The target was a thermonuclease family protein from Cyanophyceae: MKVWQNFGWGIGLVAIASGCSGPVVAFPDLGTSTDSAPAVAILNLPSATVVSVGDGDTLRMDYRGENITVRLACIDAPETSQTPWGPVATDRLRQLIPRNSTIQFREAGTDRYGRMVAEIYAGGQNMNLKLVREGHAVVYTQFLHRCPETQDALLAAEEQARQQRLNFWNQPNPVMPWDYRRRNR

The starting nanobody, numbered sequentially along its chain, was: QVQLVESGGGLVQAGGSLRLSCAASGFTNVLRTFGWYRQAPGKQRELVAAIGFVTLKKYADFVEGRFTISRGNAKNTVYLQMNSLSVEDTAVYYCATRRGGWDDPEYDYWGQGTQVTVSS

Backbone model:
Amino acid sequence: MKVWQNFGWGIGLVAIASGCSGPVVAFPDLGTSTDSAPAVAILNLPSATVVSVGDGDTLRMDYRGENITVRLACIDAPETSQTPWGPVATDRLRQLIPRNSTIQFREAGTDRYGRMVAEIYAGGQNMNLKLVREGHAVVYTQFLHRCPETQDALLAAEEQARQQRLNFWNQPNPVMPWDYRRRNR
Amino acid sequence: QVQLVESGGGLVQAGGSLRLSCAASGFTNVLRTFGWYRQAPGKQRELVAAIGFVTLKKYADFVEGRFTISRGNAKNTVYLQMNSLSVEDTAVYYCATRRGGWDDPEYDYWGQGTQVTVSS
């Protein structure tokens, strides 16, 4: 039985017994529920206008007058400082969803920075998946549960991009974006 | 400053319904998630329901389809529709929100609570 809070030395929590959870209750991760994101046809997804692309997995969009920062769900693009493929991934996303274009989105949660975590669709195509298929992003496996309907396609697309040595995979011993962030904090 | 005000609590008979409201003010233009929590006498505060920016919702298992979280037309109002209430639902209900934003200090904000009492 997994305890909701982590305490003491650790992670795996104290069973109910010693997890002296503080009186403070943290907000849940909305993207972890098995029932939190019902399957929705692309035609029924909400639409927004692209304001700007920040990097290979981040954009801003205007939804009904609200400027929303979006983090692409379930994938991780190389950091912009992670040359050459970080800047290449950023430029590719800008080409796919240029400023003022219309996109659809499936909200998959929030992250600890208050950004919307989402899958993005343009021209009927999933951009998160397209970036992985082209080798511009990798699958972020620890968050893959946020994309239950696309997770198998994401994993297959990543394997194909790796085998074909597309973009990010066209280098010896690629450093994963999360490892790069850890080393270069 | 950020302020959350709950309303709509009260006394209701088992099997009845209540609609809780949470009015939020003082927020910046950063999108926020909202949650409803409850605390029964002598118990720990526990999640009831949470709502994301547009469509994403989450419910505690004990809700069992009886409650619905929603946003009002103004994005600063959040509701909890509670149906088929039972005595075990008696608690103080709190609205909470997470202050979002990349460069803001992370901080949870809580309302004062509204009492819900379910009589048999």
């Amino acid at each position: 039985m997994k305890v909701w809070q982590n305490f003491g030395w650790g992670i795996g929590l104290v069973a109910i017994a010693s997890g002296c959870s503080g009186p403070v209750v943290a907000f849940p991760d909305l993207g972890t529920s098995t029932d939190s994101a019902p399957a929705v046809a692309i035609l029924n997804l909400p639409s927004a206008t692209v304001v700007s692309v920040g990097d290979g997995d981040t954009l801003r969009m205007d939804y009904r007058g609200e400027n929303i920062t979006v983090r692409l769900a379930c994938i991780d693009a190389p950091e912009t400082s992670q040359t050459p493929w970080g800047p290449v991934a950023t430029d590719r996303l800008r080409q796919l969803i240029p400023r003022n274009s219309t996109i659809q989105f499936r909200e998959a949660g929030t992250d600890r920075y208050g950004r919307m975590v989402a899958e993005i669709y343009a021209g009927g195509q999933n951009m998160n998946l397209k970036l992985v298929r082209e080798g511009h992003a990798v699958v972020y496996t620890q968050f893959l549960h946020r994309c239950p309907e696309t997770q198998d396609a994401l994993l297959a697309a990543e394997e194909q991009a790796r085998q074909q040595r597309l973009n990010f995979w066209n280098q010896p011993n690629p450093v994963m974006p999360w490892d790069y962030r850890r080393r270069n904090r | 400053q950020v302020q959350l005000v709950e309303s709509g609590g009260g006394l209701v008979q088992a099997g009845g319904s209540l609609r809780l409201s949470c009015a939020a003010s003082g927020f910046t233009n950063v999108l926020r998630t909202f949650g409803w929590y409850r605390q029964a006498p002598g118990k720990q505060r526990e999640l009831v329901a949470a709502i994301g920016f547009v469509t994403l919702k989450k419910y505690a298992d004990f809700v069992e389809g009886r409650f619905t979280i929603s946003r009002g037309n103004a994005k600063n109002t959040v509701y909890l529709q509670m149906n088929s209430l039972s005595v075990e639902d008696t608690a103080v209900y709190y609205c909470a929100t997470r202050r979002g934003g990349w460069d803001d200090p992370e901080y949870d904000y809580w309302g004062q609570g509204t009492q819900v009492t379910v009589s048999s």

Every structure and outcome here was computed, and none was measured at the bench.

In the first trial, predicted affinity after F53→W stood about level with that of the parent, the best design so far. In the binder's CDR2, F53 had rested against target T110, G114, R115 and M116. Tryptophan kept the backbone hydrogen bond to target E107 but, in a shifted pose, traded T110 and G114 for I68, apparently an even exchange. Phenylalanine stayed.

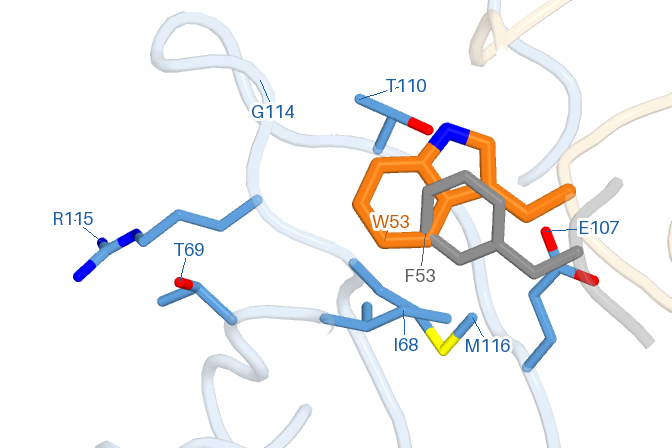
F53→W, with the old side chain gray, the new one orange, and target residues including I68, E107 and M116 blue. The close-ups each come from a single predicted structure, whose polar contacts are dashed; only those that persist from model to model count as bonds in the text.

For the L31→E variant, predicted affinity fell. This CDR1 leucine had leaned on target I68, and with glutamate the nanobody could not be placed reliably. A carboxylate was probably a poor partner for that hydrocarbon side chain.

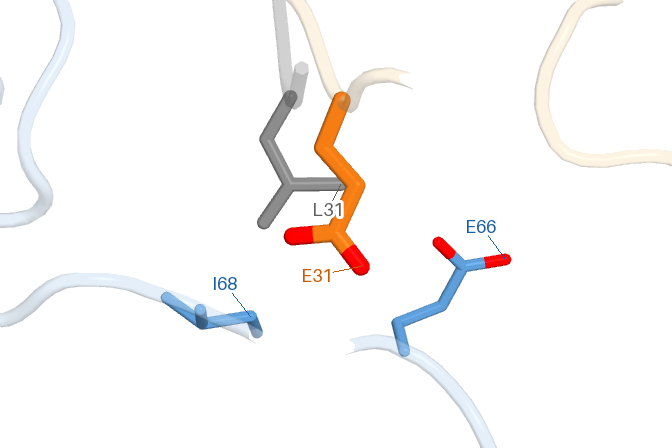
L31→E laid onto the parent's pose, with target E66 and I68.

T28→S/V30→G improved modelled binding and became the parent. Neither CDR1 position touched the target consistently before or after, so direct contacts did not explain the gain. The nanobody did take up a different pose, perhaps because the smaller residues let the loop rearrange.

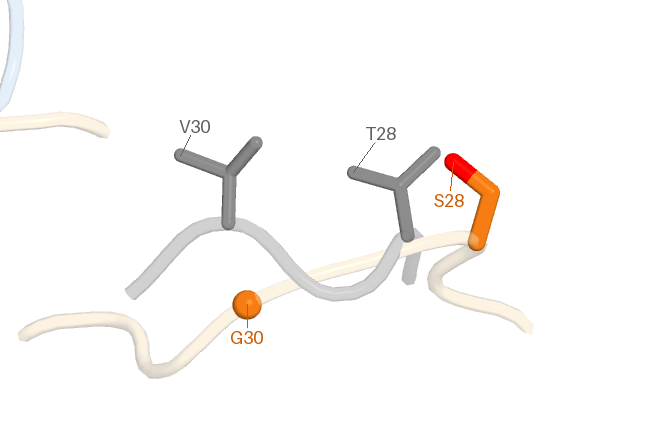
T28→S/V30→G, with no target residue near enough to draw.

L31→D/F53→H was predicted to lower affinity. Binder L31, which now lay against target E66, gave way to an aspartate that hydrogen-bonded to target T69. H53 kept the phenylalanine's contacts, reached target I68 and R115, and bonded to the backbone of G114. The new bonds may not have repaid the cost of stripping water from more polar side chains.

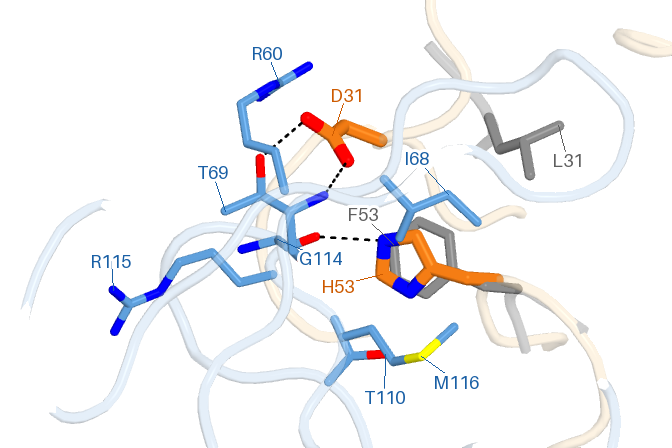
L31→D/F53→H, with target I68, T69, G114, R115 and M116.

Computed affinity after L56→R/K57→T stood far below the parent's. In CDR2, L56 had lain along target strand residues E107, A108 and G109, with a backbone hydrogen bond to E107, while K57 had no regular partner. The variant gave no dependable complex. Losing the leucine seemed the likelier cause, though the substitutions were not separated.

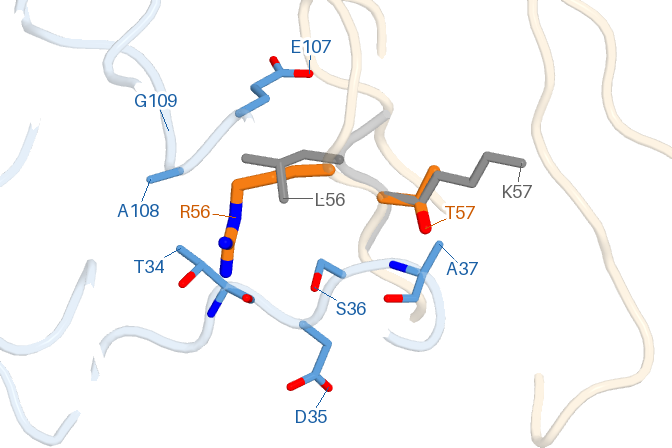
L56→R/K57→T laid onto the parent's pose, with target E107, A108 and G109.

With V54→K/K58→E, predicted affinity dropped steeply, and no convincing binding mode remained. Binder V54 had nestled against target Y63, F105 and M116, whereas K58, further along CDR2, made no lasting contact. Lysine would have brought a charge to that hydrophobic patch, although the charge reversal at 58 may also have mattered.

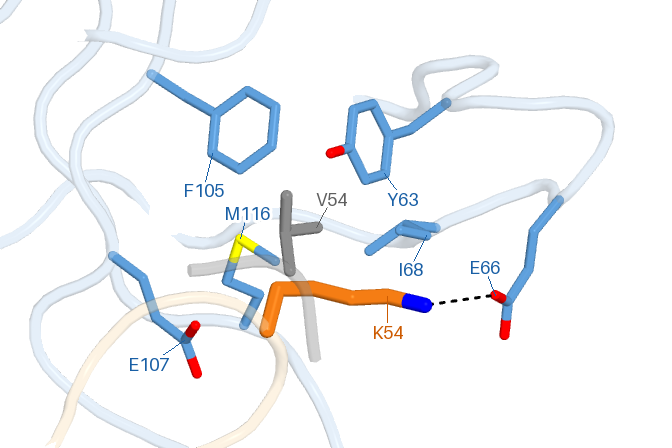
V54→K, with target Y63, F105, E107 and M116.

D103→S/D104→G had essentially no effect on modelled binding, and the parent was kept. These CDR3 aspartates had only grazed target R146 and R112, respectively; afterwards S103 had no steady partner and G104 brushed target Y113. The shifted pose added contacts elsewhere, including binder W102 against target T69, without net benefit. The charges appeared dispensable.

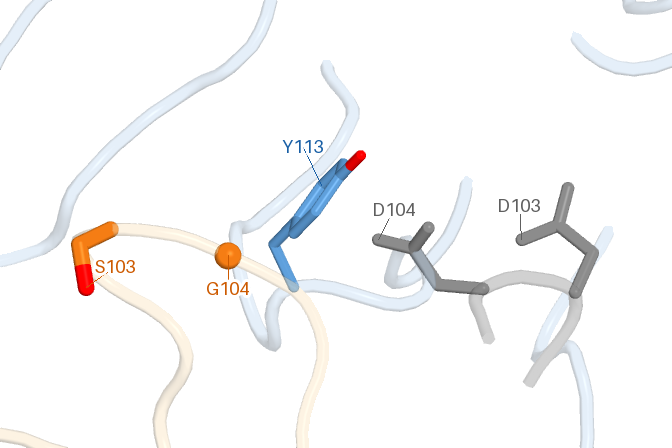
D103→S/D104→G, with the parent laid onto the new pose beside target Y113.

L56→Y was predicted to enhance affinity and was carried forward. Tyrosine kept the leucine's backbone hydrogen bond and its place along target E107, A108 and G109, where small alanine and glycine residues plausibly left room for a flat ring. As the pose adjusted, binder V54 reached target P46, and binder G101 formed a main-chain hydrogen bond with target D111.

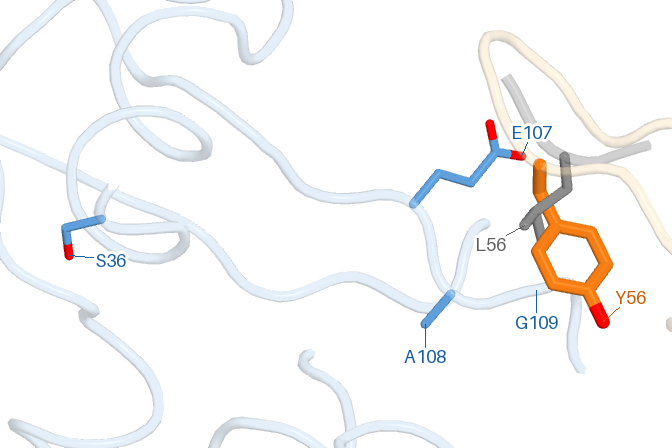
L56→Y, with target S36, E107, A108 and G109.

After T33→P/Y56→L, expected affinity stood below the parent's. In CDR1, T33 had pressed against target T110, which proline only skimmed. Leucine at 56 lost touch with target G109, although binder T55 gained a hydrogen bond to target E107. Undoing the preceding improvement probably explained part of the decline, leaving proline's share uncertain.

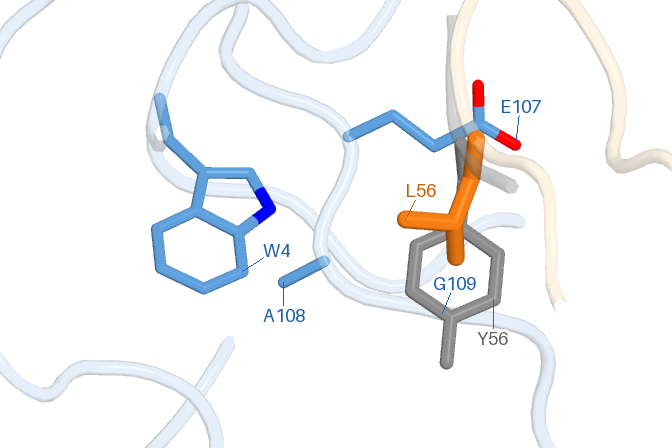
Y56→L, with target W4, E107, A108 and G109.

When F53→W was tried on this newer parent, predicted affinity fell. The indole retained the phenylalanine's contacts with target I68, T110 and M116 and spread onto E107, G114 and R115. That broader footprint did not explain the loss, but a substitution that had been neutral earlier was unfavorable in this background.

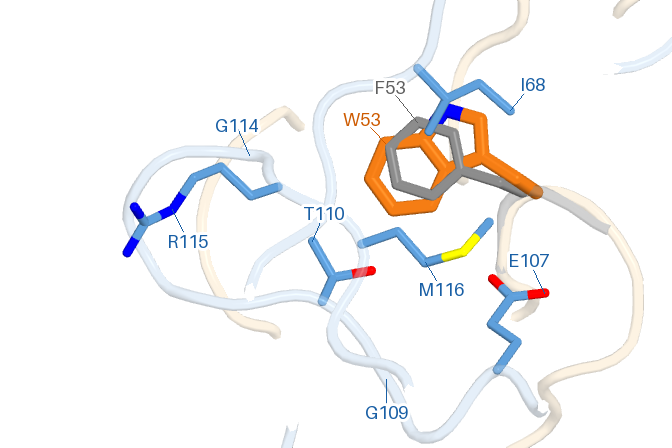
F53→W, with target I68, E107, T110, G114, R115 and M116.

G101→Y/P105→D strengthened predicted binding and gave the next parent. In CDR3, position 101 surrendered its main-chain bond to target D111 and laid its new ring against target T69 and R115, while 105 had no stable contact either way. In the shifted pose, binder L31 gained a backbone hydrogen bond to target E66, and binder W102 met target R60. Aromatic rings often pair well with arginine, but removing the proline could also have helped by reshaping the loop.

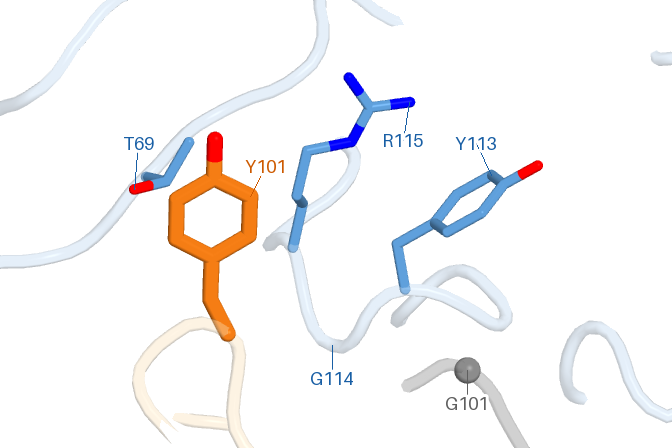
G101→Y, with the parent laid onto the new pose beside target T69, Y113, G114 and R115.

F53→L was predicted to be strongly affinity-lowering. Phenylalanine had spanned target I68 and M116; leucine kept M116 and the backbone bond to E107 but no longer reached I68. The pose moved, costing binder L31 its bond to target E66 and parting binder Y101 from target T69. The ring seemed to help seat the surrounding loops.

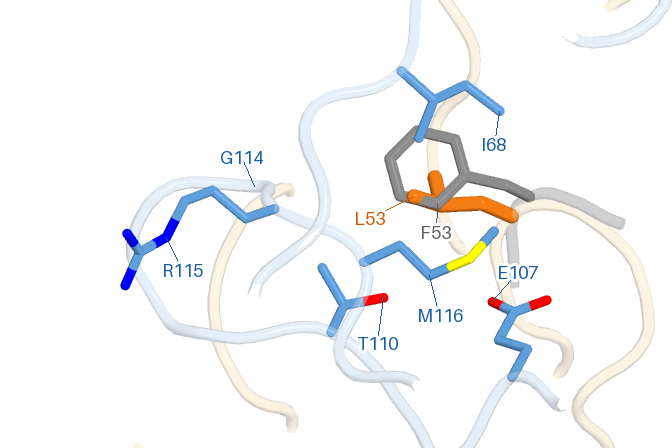
F53→L, with target I68, E107 and M116.

Modelled affinity after V54→T stood far below the parent's. Threonine, nearly valine's shape, still touched target P46, Y63 and F105 and even added a hydrogen bond to E107. However, binder Y56 lost its backbone bond to that glutamate, and target E66 lost both its bond with binder L31 and its salt bridge with framework K75. The hydroxyl may have suited the hydrophobic patch poorly and drawn CDR2 out of alignment.

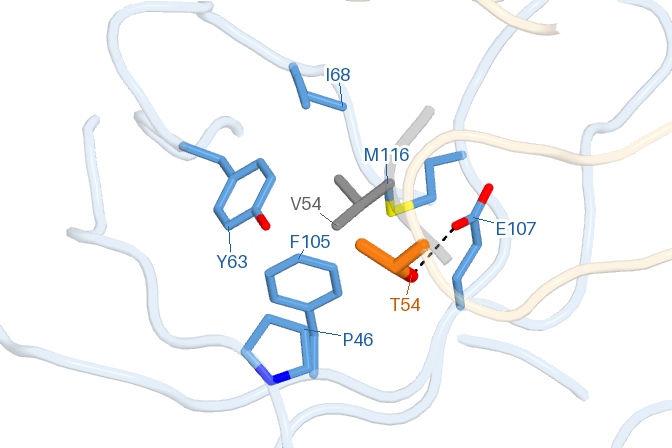
V54→T, with target P46, Y63, F105 and E107.

For V54→F/Y101→G, computed affinity fell sharply, and the complex could not be modelled with confidence. Phenylalanine may have been too bulky for valine's place among target P46, Y63 and F105, while glycine removed the ring that had met target T69 and R115. Either change could have been responsible.

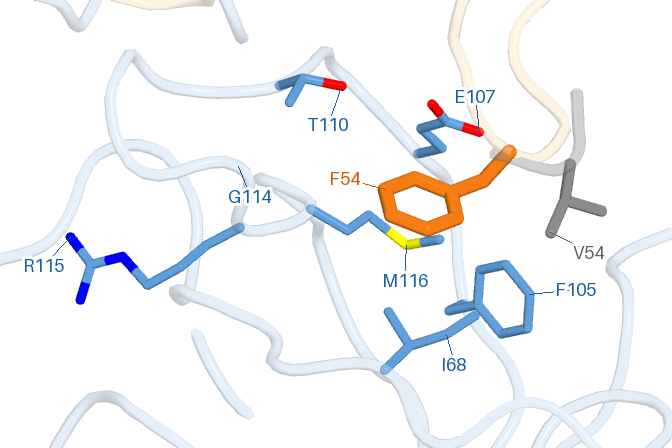
V54→F, with target I68, F105, E107 and M116.

V54→Q/Y101→Q greatly weakened predicted binding. Binder Q54 kept target Y63 and the backbone bond to E107 but let go of P46 and F105, and binder Q101 held target T69 without R115. Flexible, polar glutamines were presumably poor stand-ins for a compact hydrophobic group and an aromatic face.

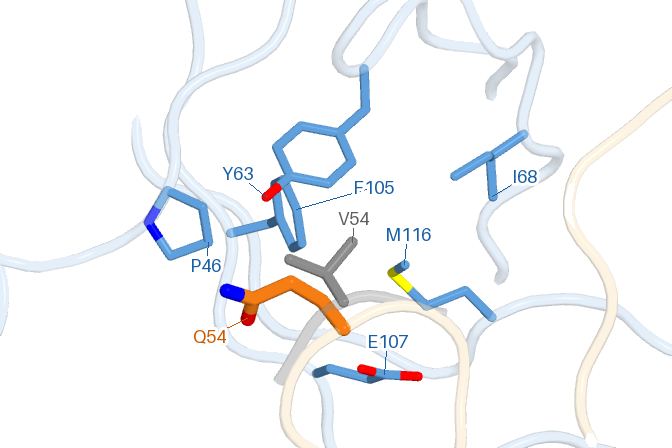
V54→Q, with target P46, Y63, F105 and E107.

Y56→R/Y101→G was predicted to reduce affinity severely. It removed the tyrosine lying along target E107 to G109 and the one against target T69 and R115, leaving no trustworthy pose. Both variants with arginine at 56 had now behaved this way, suggesting a poor fit, although each carried another substitution.

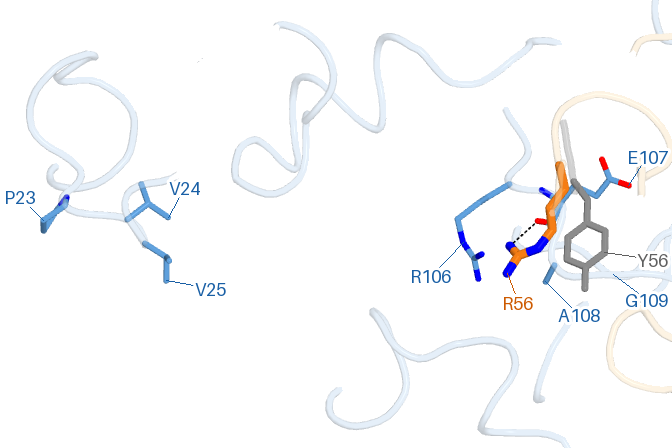
Y56→R, with target R106, E107, A108 and G109.

Expected affinity after Y59→V/R98→W stood far below the parent's. Position 59 in CDR2 had no consistent target partner, and either residue at 98 in CDR3 touched target T110. The damage looked indirect: as the pose shifted, binder F53 left target I68, binder Y101 left target T69, and binder L31 lost its bond to target E66. Neither substitution could be singled out.

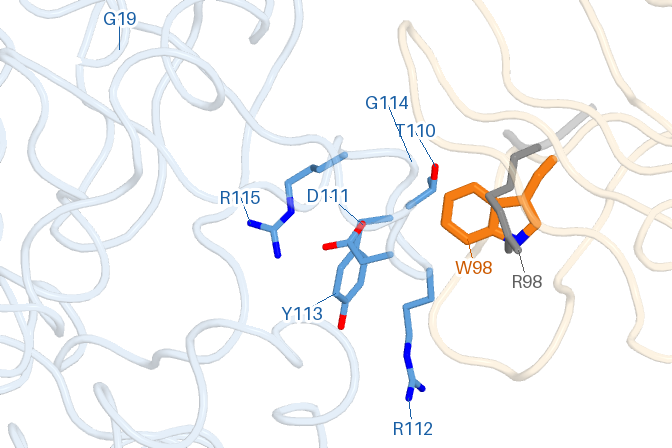
R98→W, with target T110, D111, R112 and Y113.

The best design overall carried T28→S/V30→G/L56→Y/G101→Y/P105→D and was predicted to bind far better than the starting nanobody, through a confidently modelled interface: QVQLVESGGGLVQAGGSLRLSCAASGFSNGLRTFGWYRQAPGKQRELVAAIGFVTYKKYADFVEGRFTISRGNAKNTVYLQMNSLSVEDTAVYYCATRRGYWDDDEYDYWGQGTQVTVSS

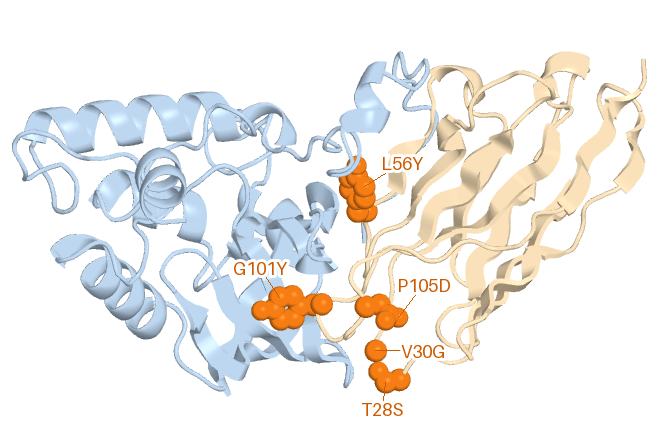
The final complex, with the target pale blue, the binder pale orange, and side chains that differ from the start as orange spheres.

The predictions favored a binder whose CDR2 residues 53 to 56 were anchored by backbone hydrogen bonds to target E107. At 53 they preferred phenylalanine, bridging target I68 and M116; tryptophan was at best equal and leucine much poorer. At 54 they preferred small, nonpolar valine against target P46, Y63 and F105, and at 56 a tyrosine ring along target E107 to G109.

Around that core, binder L31 and K75 held target E66, binder R98 met target T110, and the CDR3 aromatics Y101 and W102 faced target R115 and R60. Y101 was favored together with D105, as S28 was with G30, so those gains belonged to the pairs. The predictions argued against polar or bulky residues at 54, arginine at 56, acidic residues at 31 and losing the ring at 101, though much of that evidence came from paired substitutions. Extra hydrogen bonds or a wider footprint were no guarantee of better predicted binding.